# Fitting a two-helix minibinder to a cobalamin synthesis G domain

A binder at this site has to satisfy a chemically mixed surface. Greasy side chains on helix and strand lie beside a lysine-rich loop and exposed arginines, so covering the nonpolar parts also means accommodating charges that are costly to pull out of water. The target is an archaeal cobalamin synthesis G N-terminal domain-containing protein, and the binder is an 80-residue chain with two helices joined by a loop.

Target sequence: MIDIFVLAQKSVAIAETVKKMLLESGFDSELVCSEKISCNSADEKVKSVYSAIRESFRAKKNIVAILPMGVVVRAIEPKKKTEDPWVVCIEENGRYVIPVLNGHRGANEFATLIAEGISAQVVITTSEEPHVDSE

Starting binder: HLHEEEEELKIEIKELLKKIRQVSQLMDKVMDENDENGPDSPEDEEKIQQLKDEYIRYVEEFMEKNDELEELRKERKKNQ

The two are predicted to dock like this:
């Protein structure tokens, strides 16, 4: 099970796109939004997205978090590769997708899939050169 | 000029991506050791926290530099 977290209103459309593309690829997900934003597609609304991310991590659920990366990284408690879920962060404007935890155990694959679906750049798997668009 | 600034940014971005990969690899090693040796070494928890802080810093710097590169590319297109 994958939990998708949304903090800011501007990120709702990105989250809806991610949920749809994951379903089309055969993966179920839950959309968890801050109660402070309008998110009609939310499966759950929460008072603290930070706390909800921590709870999902402790419950060993895989995470796609559309939040400032520092908030996401600080919320998780990495301990063991084989027990910990994978975590992917999406920059709130949908420009960057960042595999945060367990890259070789799912995060790199899902970050690449998501980035292709929303036309974003993957931070870790793009390798040697910055992407220079020739047009 | 704008071309030189773009090339300098590409170099900085490349170095940041290398640092991001290095920090990620170190995190994986610490977590692999935890799988083998058991959890909850205070030294490993402290190391993971240090690596988290470095990862945040390098990724944020990368995004800032990559945004700057995109702005330079927009400026070059306006001048064509």
């Amino acid at each position: 099970m994958i939990d998708i977290f949304v903090l800011a209103q501007k990120s709702v459309a990105i989250a809806e796109t991610v949920k749809k593309m994951l379903l089309e690829s055969g993966f179920d997900s839950e959309l968890v939004c801050s109660e402070k934003i309008s998110c009609n597609s939310a499966d759950e609304k929460v008072k603290s997205v930070y706390s909800a991310i921590r709870e999902s991590f402790r419950a060993k659920k895989n995470i796609v978090a559309i939040l400032p990366m520092g908030v996401v990284v600080r919320a998780i408690e990495p301990k063991k590769k084989t027990e910990d879920p994978w975590v992917v962060c999406i920059e709130e404007n949908g420009r960057y997708v960042i595999p945060v935890l367990n890259g070789h155990r799912g995060a790199n694959e899902f970050a690449t899939l998501i980035a292709e679906g929303i036309s974003a750049q993957v931070v870790i798997t793009t390798s040697e050169e910055p992407h220079v668009d020739s047009e | 000029h704008l071309h030189e600034e773009e090339e300098e940014l590409k170099i900085e971005i490349k170095e940041l991506l290398k640092k991001i990969r290095q920090v990620s690899q170190l995190m994986d090693k610490v977590m692999d050791e935890n799988d083998e040796n058991g959890p909850d070494s205070p030294e490993d928890e402290e190391k993971i926290q240090q690596l988290k802080d470095e990862y945040i810093r390098y990724v944020e710097e990368f995004m800032e530099k990559n945004d700057e590169l995109e702005e330079l590319r927009k400026e070059r297109k306006k001048n064509q």

All the structures are computed, as is every verdict on whether binding rises, falls or stays put; nothing is measured. Each round makes substitutions in the running best, initially the starting binder.

## Round 1: glutamine in place of Asp67

It seems from the prediction that the Gln67 variant binds far less strongly than the running best. On the binder's second helix, Asp67 forms a salt bridge with target Arg95 and a hydrogen bond with target Tyr96. Glutamine, longer and neutral, keeps only a hydrogen bond to Arg95, and some packing along the helix goes too. Both charge and reach probably matter, and aspartate stays.

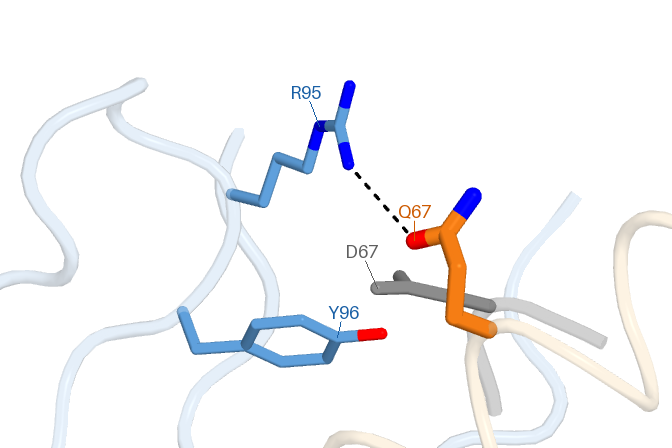
Glutamine in place of binder Asp67 near Arg95 and Tyr96, with the old side chain gray, the new one orange and target residues blue. These views use one predicted model apiece and draw its polar contacts as dashes; the text follows the consensus of the predictions, so the two can differ.

## Round 2: histidine in place of Pro39, leucine in place of Asp40

Provided both substitutions are present, the binder's grip is predicted to hold about steady. These positions lie in its connecting loop. His39 gives up proline's packing against target Lys80, while Leu40 grazes target Pro78, where aspartate had no lasting partner. Binder Asp35 also loses its hydrogen bonds to target Thr82. Neither substitution is kept.

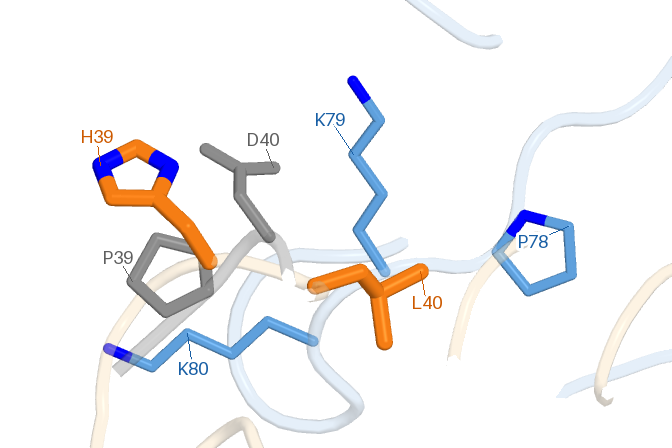
Binder His39 and Leu40 beside target Pro78, Lys79 and Lys80.

## Round 3: tryptophan in place of Asp32, glutamine in place of Asn34

When this pair enters the first helix, predicted binding is essentially unchanged. Trp32 trades a salt bridge with target Lys81 for broad packing across target Pro78 to Lys81, Leu101 and Asn102, plus a hydrogen bond to Asp84. Gln34 loses asparagine's bond to the target Lys79 backbone, and binder Met31 loses some packing. Gains and losses may cancel, and the running best stands.

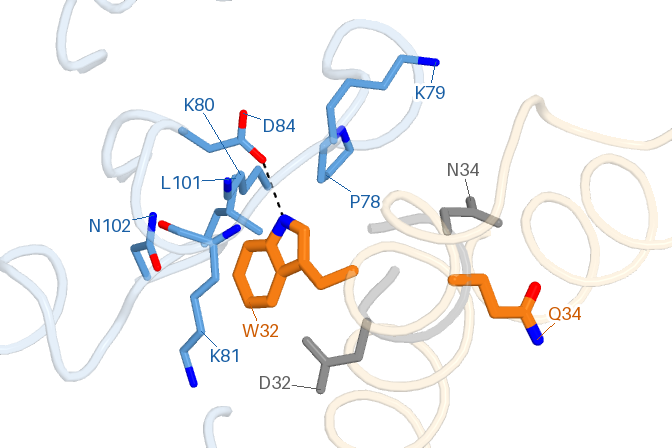
Binder Trp32 and Gln34 near target Pro78 to Lys81 and Asp84, with the old binder laid onto the new pose.

## Round 4: leucine in place of Arg21, arginine in place of Val59, tyrosine in place of Arg73

Against the target, this variant is predicted to perform far worse, and it finds no reliable docking position. Previously, Arg21 on the first helix rested against target Ser127, while on the second, binder Arg73 only skimmed the target and Val59 packed against target Met69 and Ile98. A long, charged arginine in that greasy spot is a natural suspect, but the effects cannot be separated. All three are discarded.

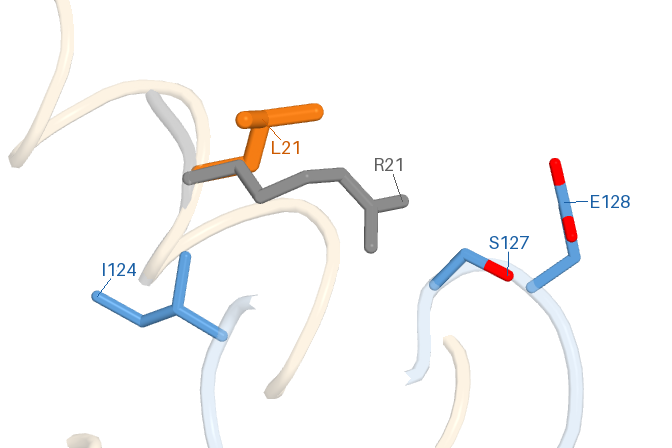
Leucine in place of binder Arg21 near target Ile124, Ser127 and Glu128, with the variant laid onto the earlier design's pose.

## Round 5: asparagine in place of Asp44

The binder bearing Asn44 is predicted to engage the target more tightly, and becomes the running best. Neither side chain at this second-helix position makes a steady contact with the target. Elsewhere, binder Met31 picks up packing against target Lys79 and binder Asp32 loses its packing against Lys81, which does little to explain the gain.

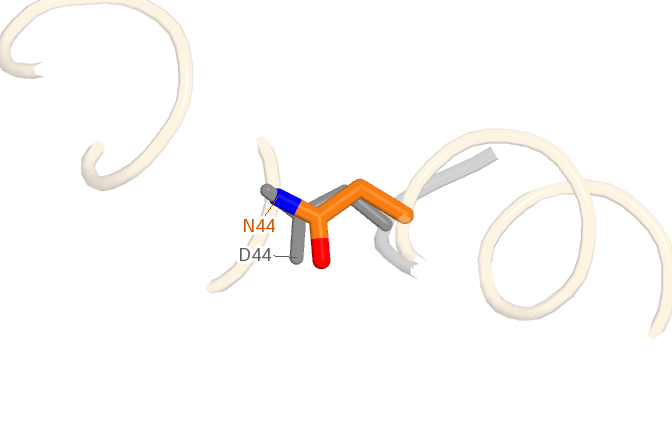
Asparagine in place of binder Asp44, with no target residue close enough to be drawn.

## Round 6: tyrosine in place of Arg21

With Tyr21, the modelled binder holds the target about as firmly as before. The ring lies along the target loop from Thr125 to Glu128, where arginine packed only against Ser127. Covering more of this polar stretch apparently earns little, and arginine stays.

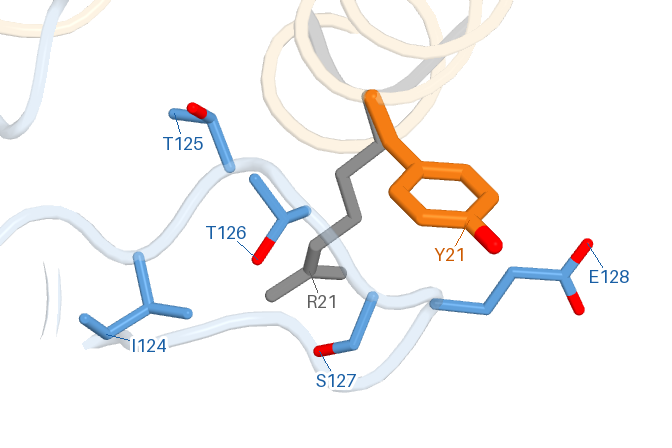
Tyrosine in place of binder Arg21 along target Ile124 to Glu128.

## Round 7: glutamine in place of Arg21

The Gln21 variant seems, by computation, to bind about as strongly as the running best. It gives up the packing against target Ser127 and just brushes Thr125 and Thr126, while binder Asp40 gains a salt bridge with target Lys79. Neither charge nor extensive contact looks necessary at position 21. Glutamine is not adopted.

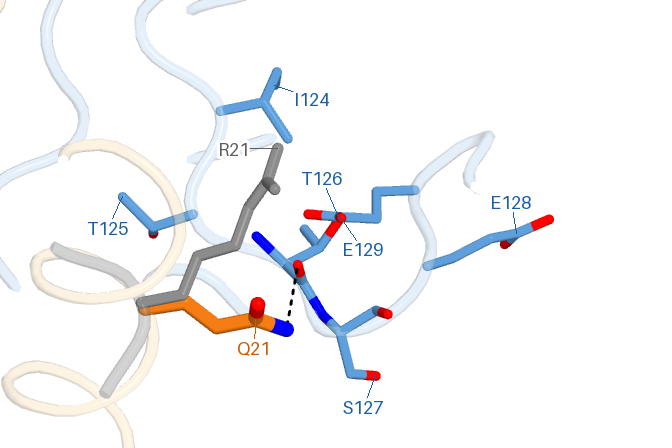
Glutamine in place of binder Arg21 beside target Ile124 to Glu129.

## Round 8: tyrosine in place of Ile20

Provided Tyr20 is present, the binder's predicted hold stays much the same. On the first helix, isoleucine packs against target Thr125; tyrosine instead meets target Val123 and hydrogen-bonds to the Pro99 backbone. There is evidently room for a ring without any clear benefit, so isoleucine remains.

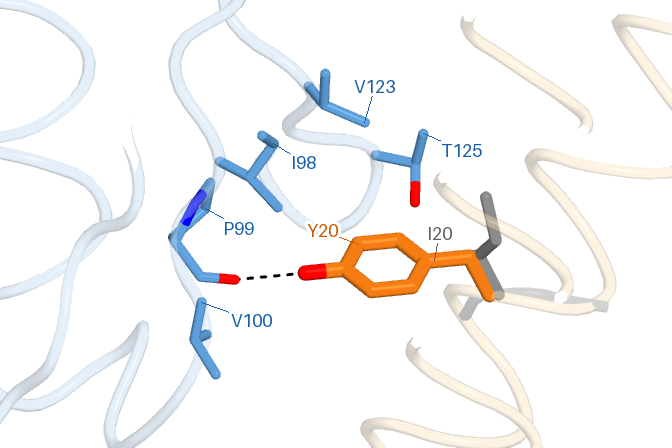
Tyrosine in place of binder Ile20 near target Pro99, Val123 and Thr125.

## Round 9: glutamate in place of Ile56, tryptophan in place of Met63

When these substitutions enter the second helix, predicted binding is greatly weakened. Ile56 covers Met69, Gly70, Val73 and Arg74 on a target helix; glutamate packs only against Gly70, though it forms a salt bridge with Arg74. Trp63 extends methionine's contact with target Tyr96 to Met69 and Glu91, but binder Asn66 and Asp67 lose their hydrogen bonds to target Gln121 and Tyr96, respectively. Lost nonpolar cover and crowding could both contribute, and the pair is dropped.

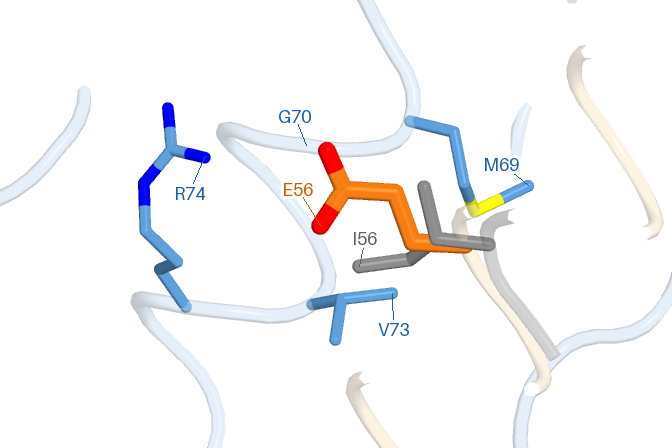
Glutamate in place of binder Ile56 against target Met69, Gly70, Val73 and Arg74.

## Round 10: alanine in place of Arg21, glycine in place of Pro39

Against the target, this variant is predicted to outperform the running best, and both substitutions go forward. Ala21 touches target Pro130 where arginine met Ser127. Gly39 retains little of proline's packing on target Lys80, but the backbone of neighboring binder Gly38 now hydrogen-bonds to that lysine. A more flexible loop may permit this bond, and alanine suits a helix, though neither can be credited alone.

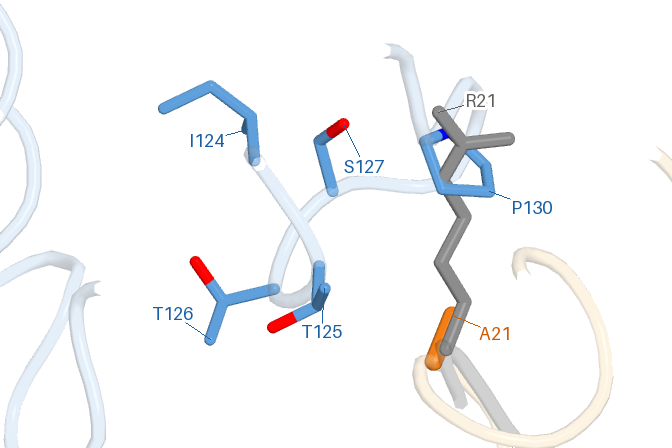
Alanine in place of binder Arg21 near target Ser127 and Pro130.

## Round 11: serine in place of Lys18, leucine in place of Ile20, lysine in place of Asn34

The binder bearing this first-helix trio is predicted to engage the target far less tightly. Ser18 loses a faint contact with target Pro130, and Leu20 keeps the packing on Thr125. Lys34 hydrogen-bonds to the target Pro78 backbone instead of that of Lys79, and packs against Lys79, while binder Asp35 loses its bond to the target Thr82 side chain. Positive charge beside a run of lysines is a plausible liability, though it is not tested alone. None is retained.

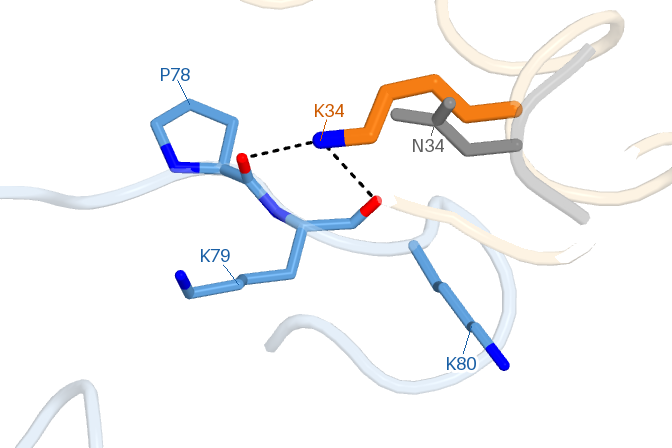
Lysine in place of binder Asn34 beside target Pro78, Lys79 and Lys80.

## Round 12: glutamate in place of Ile56

With Glu56 alone, the modelled binder holds the target less firmly, and isoleucine stays. Glutamate packs against target Met69 and Gly70, abandoning Val73 and Arg74, and this time forms no salt bridge. Both Glu56 variants leave Val73, suggesting that this spot prefers nonpolar cover. The loss is milder than in round 9, but the background also differs, so the gap cannot simply be assigned to Trp63.

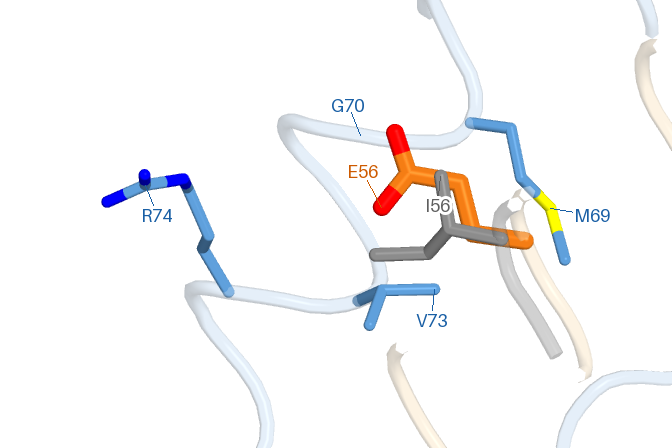
Glutamate in place of binder Ile56 facing target Met69, Gly70, Val73 and Arg74.

## Round 13: aspartate in place of Asn66, glutamate in place of Asp67

It seems from the model that this variant binds less strongly, so it is set aside. Asp66 keeps its hydrogen bond to target Tyr96 but loses the one to Gln121, perhaps because a carboxylate cannot donate as an amide does. Glu67 preserves the salt bridge with target Arg95 yet loses Tyr96. As in round 1, a longer side chain at position 67 fails to serve both partners.

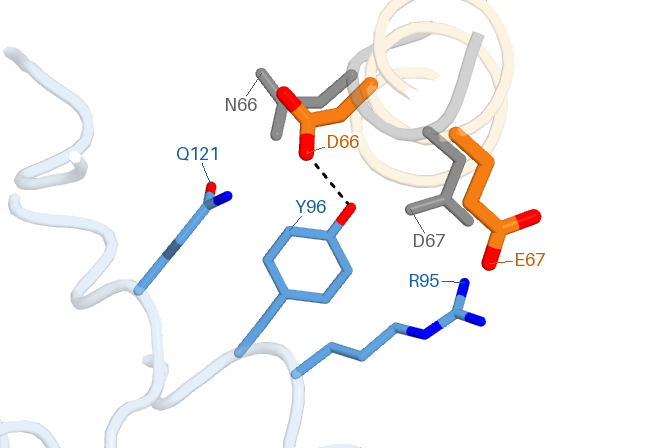
Binder Asp66 and Glu67 near target Arg95, Tyr96 and Gln121.

## Round 14: valine in place of Ile48, phenylalanine in place of Tyr55, leucine in place of Glu60

Provided all three second-helix substitutions are present, the predicted hold is about the same. Val48 still packs against target Pro78. Phe55 keeps tyrosine's contacts with target Met69, Val73 and Val100 and adds Ile98 and Thr125. Leu60 packs against target Met69, where glutamate just grazed Gly70. Binder Met31 loses target Leu101, however, and the variant as a whole earns no promotion.

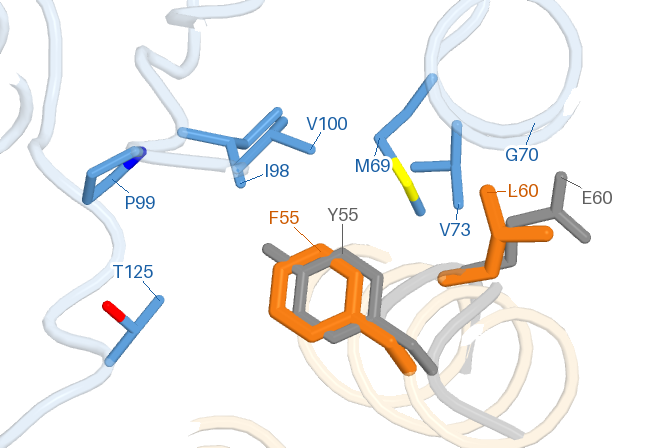
Binder Phe55 and Leu60 near target Met69, Val73, Ile98 and Val100.

## Round 15: tyrosine in place of Met31

When Tyr31 is introduced, predicted binding is sharply weakened, and methionine stays. From the first helix, both side chains pack against target Pro78 to Lys81, Asp84 and Leu101, and tyrosine even adds a hydrogen bond to Asp84. However, binder Gly38 loses its bond to target Lys80, and binder Tyr55 loses target Val100. A rigid ring probably fits this loop less comfortably than flexible methionine, at its neighbors' expense.

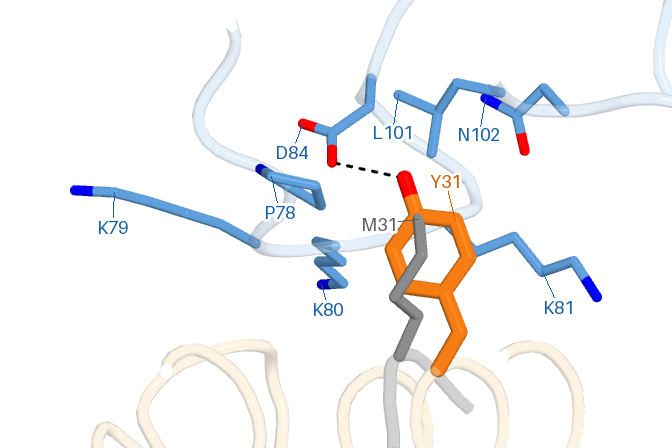
Tyrosine in place of binder Met31 among target Pro78 to Lys81, Asp84 and Leu101.

## Round 16: glutamate in place of Asp53, phenylalanine in place of Tyr55, asparagine in place of Glu60

Against the target, this second-helix variant is predicted to perform better, and it becomes the running best. Glu53 reaches target Arg74 for a salt bridge, where the shorter aspartate had no steady partner. Phe55 again adds target Ile98 and Thr125, Asn60 only skims Met69, and binder Ser24 gains a hydrogen bond to the target Thr125 backbone. The salt bridge is an appealing explanation, since Phe55 also appeared in a variant that merely tied, but nothing isolates it.

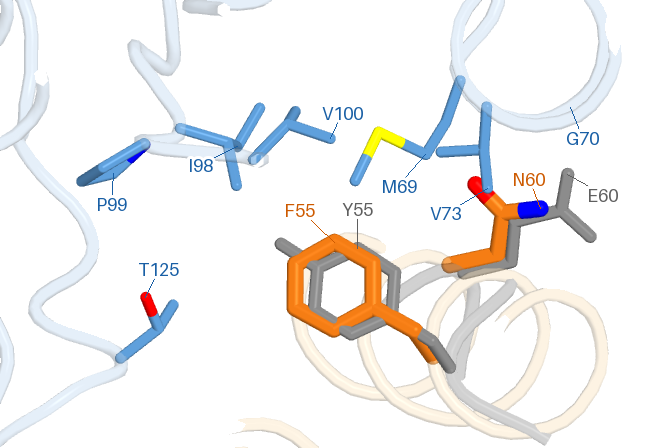
Binder Phe55 and Asn60 near target Met69, Val73, Ile98 and Thr125.

## Round 17: glutamine in place of Leu17, methionine in place of Ile48

The binder bearing this pair is predicted to engage the target about as tightly as the running best. On the first helix, Gln17 gives up leucine's packing against target Pro130, His131 and Val132 and just brushes Ile124. Met48 preserves the contact with target Pro78. Leucine's contacts may be dispensable, or offset by new packing elsewhere. Neither substitution is kept.

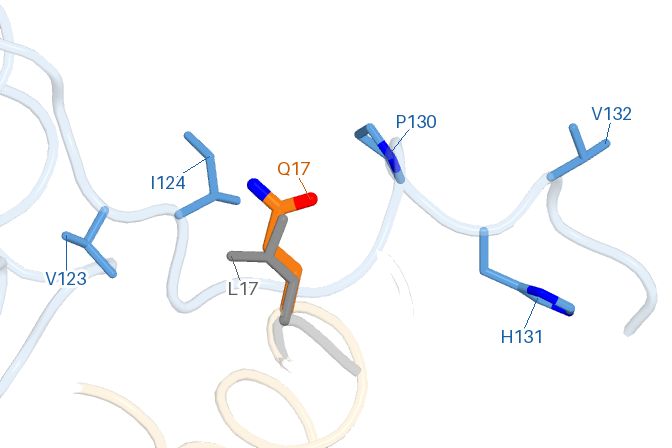
Glutamine in place of binder Leu17 near target Ile124, Pro130, His131 and Val132.

## What this target asks of a binder

The overall best is the round 16 design, carrying Ala21, Gly39, Asn44, Glu53, Phe55 and Asn60. Its interface is confidently modelled, and it is predicted to bind far better than the starting binder.

Final binder: HLHEEEEELKIEIKELLKKIAQVSQLMDKVMDENDENGGDSPENEEKIQQLKEEFIRYVNEFMEKNDELEELRKERKKNQ

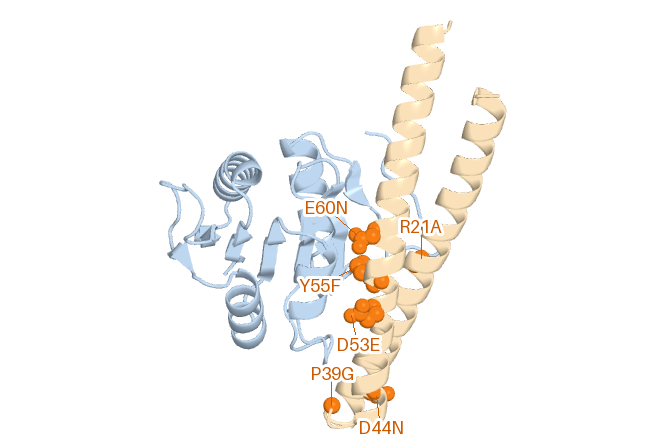
The whole final complex, with the target pale blue, the binder pale orange and the side chains that differ from the start shown as orange spheres.

The predictions favor a nonpolar center on the binder's second helix: an aromatic ring at 55, with Ile56 and Val59, covering target Met69, Val73 and Ile98. Phe62 and Met63 continue that surface onto target Tyr96. Polar groups belong around it, with a short carboxylate at 67 for target Arg95 and Tyr96, an amide at 66 for Gln121, and possibly a longer carboxylate at 53 for Arg74. Binder Lys52, never varied, hydrogen-bonds to the target backbone at Val73 and Ile76.

At the target's lysine-rich loop, the models favor flexible methionine at binder position 31, supported by polar contacts from Asp32, Asn34, Asp35 and the Gly38 backbone. Binder positions 17, 20, 21 and 48 appear more forgiving.

They argue against glutamate at 56, tyrosine at 31 and a longer or neutral side chain at 67, and, less certainly, against positive charge at 34 or 59. Extra contacts alone are a poor guide here, especially when they come at the cost of those a neighbor already makes.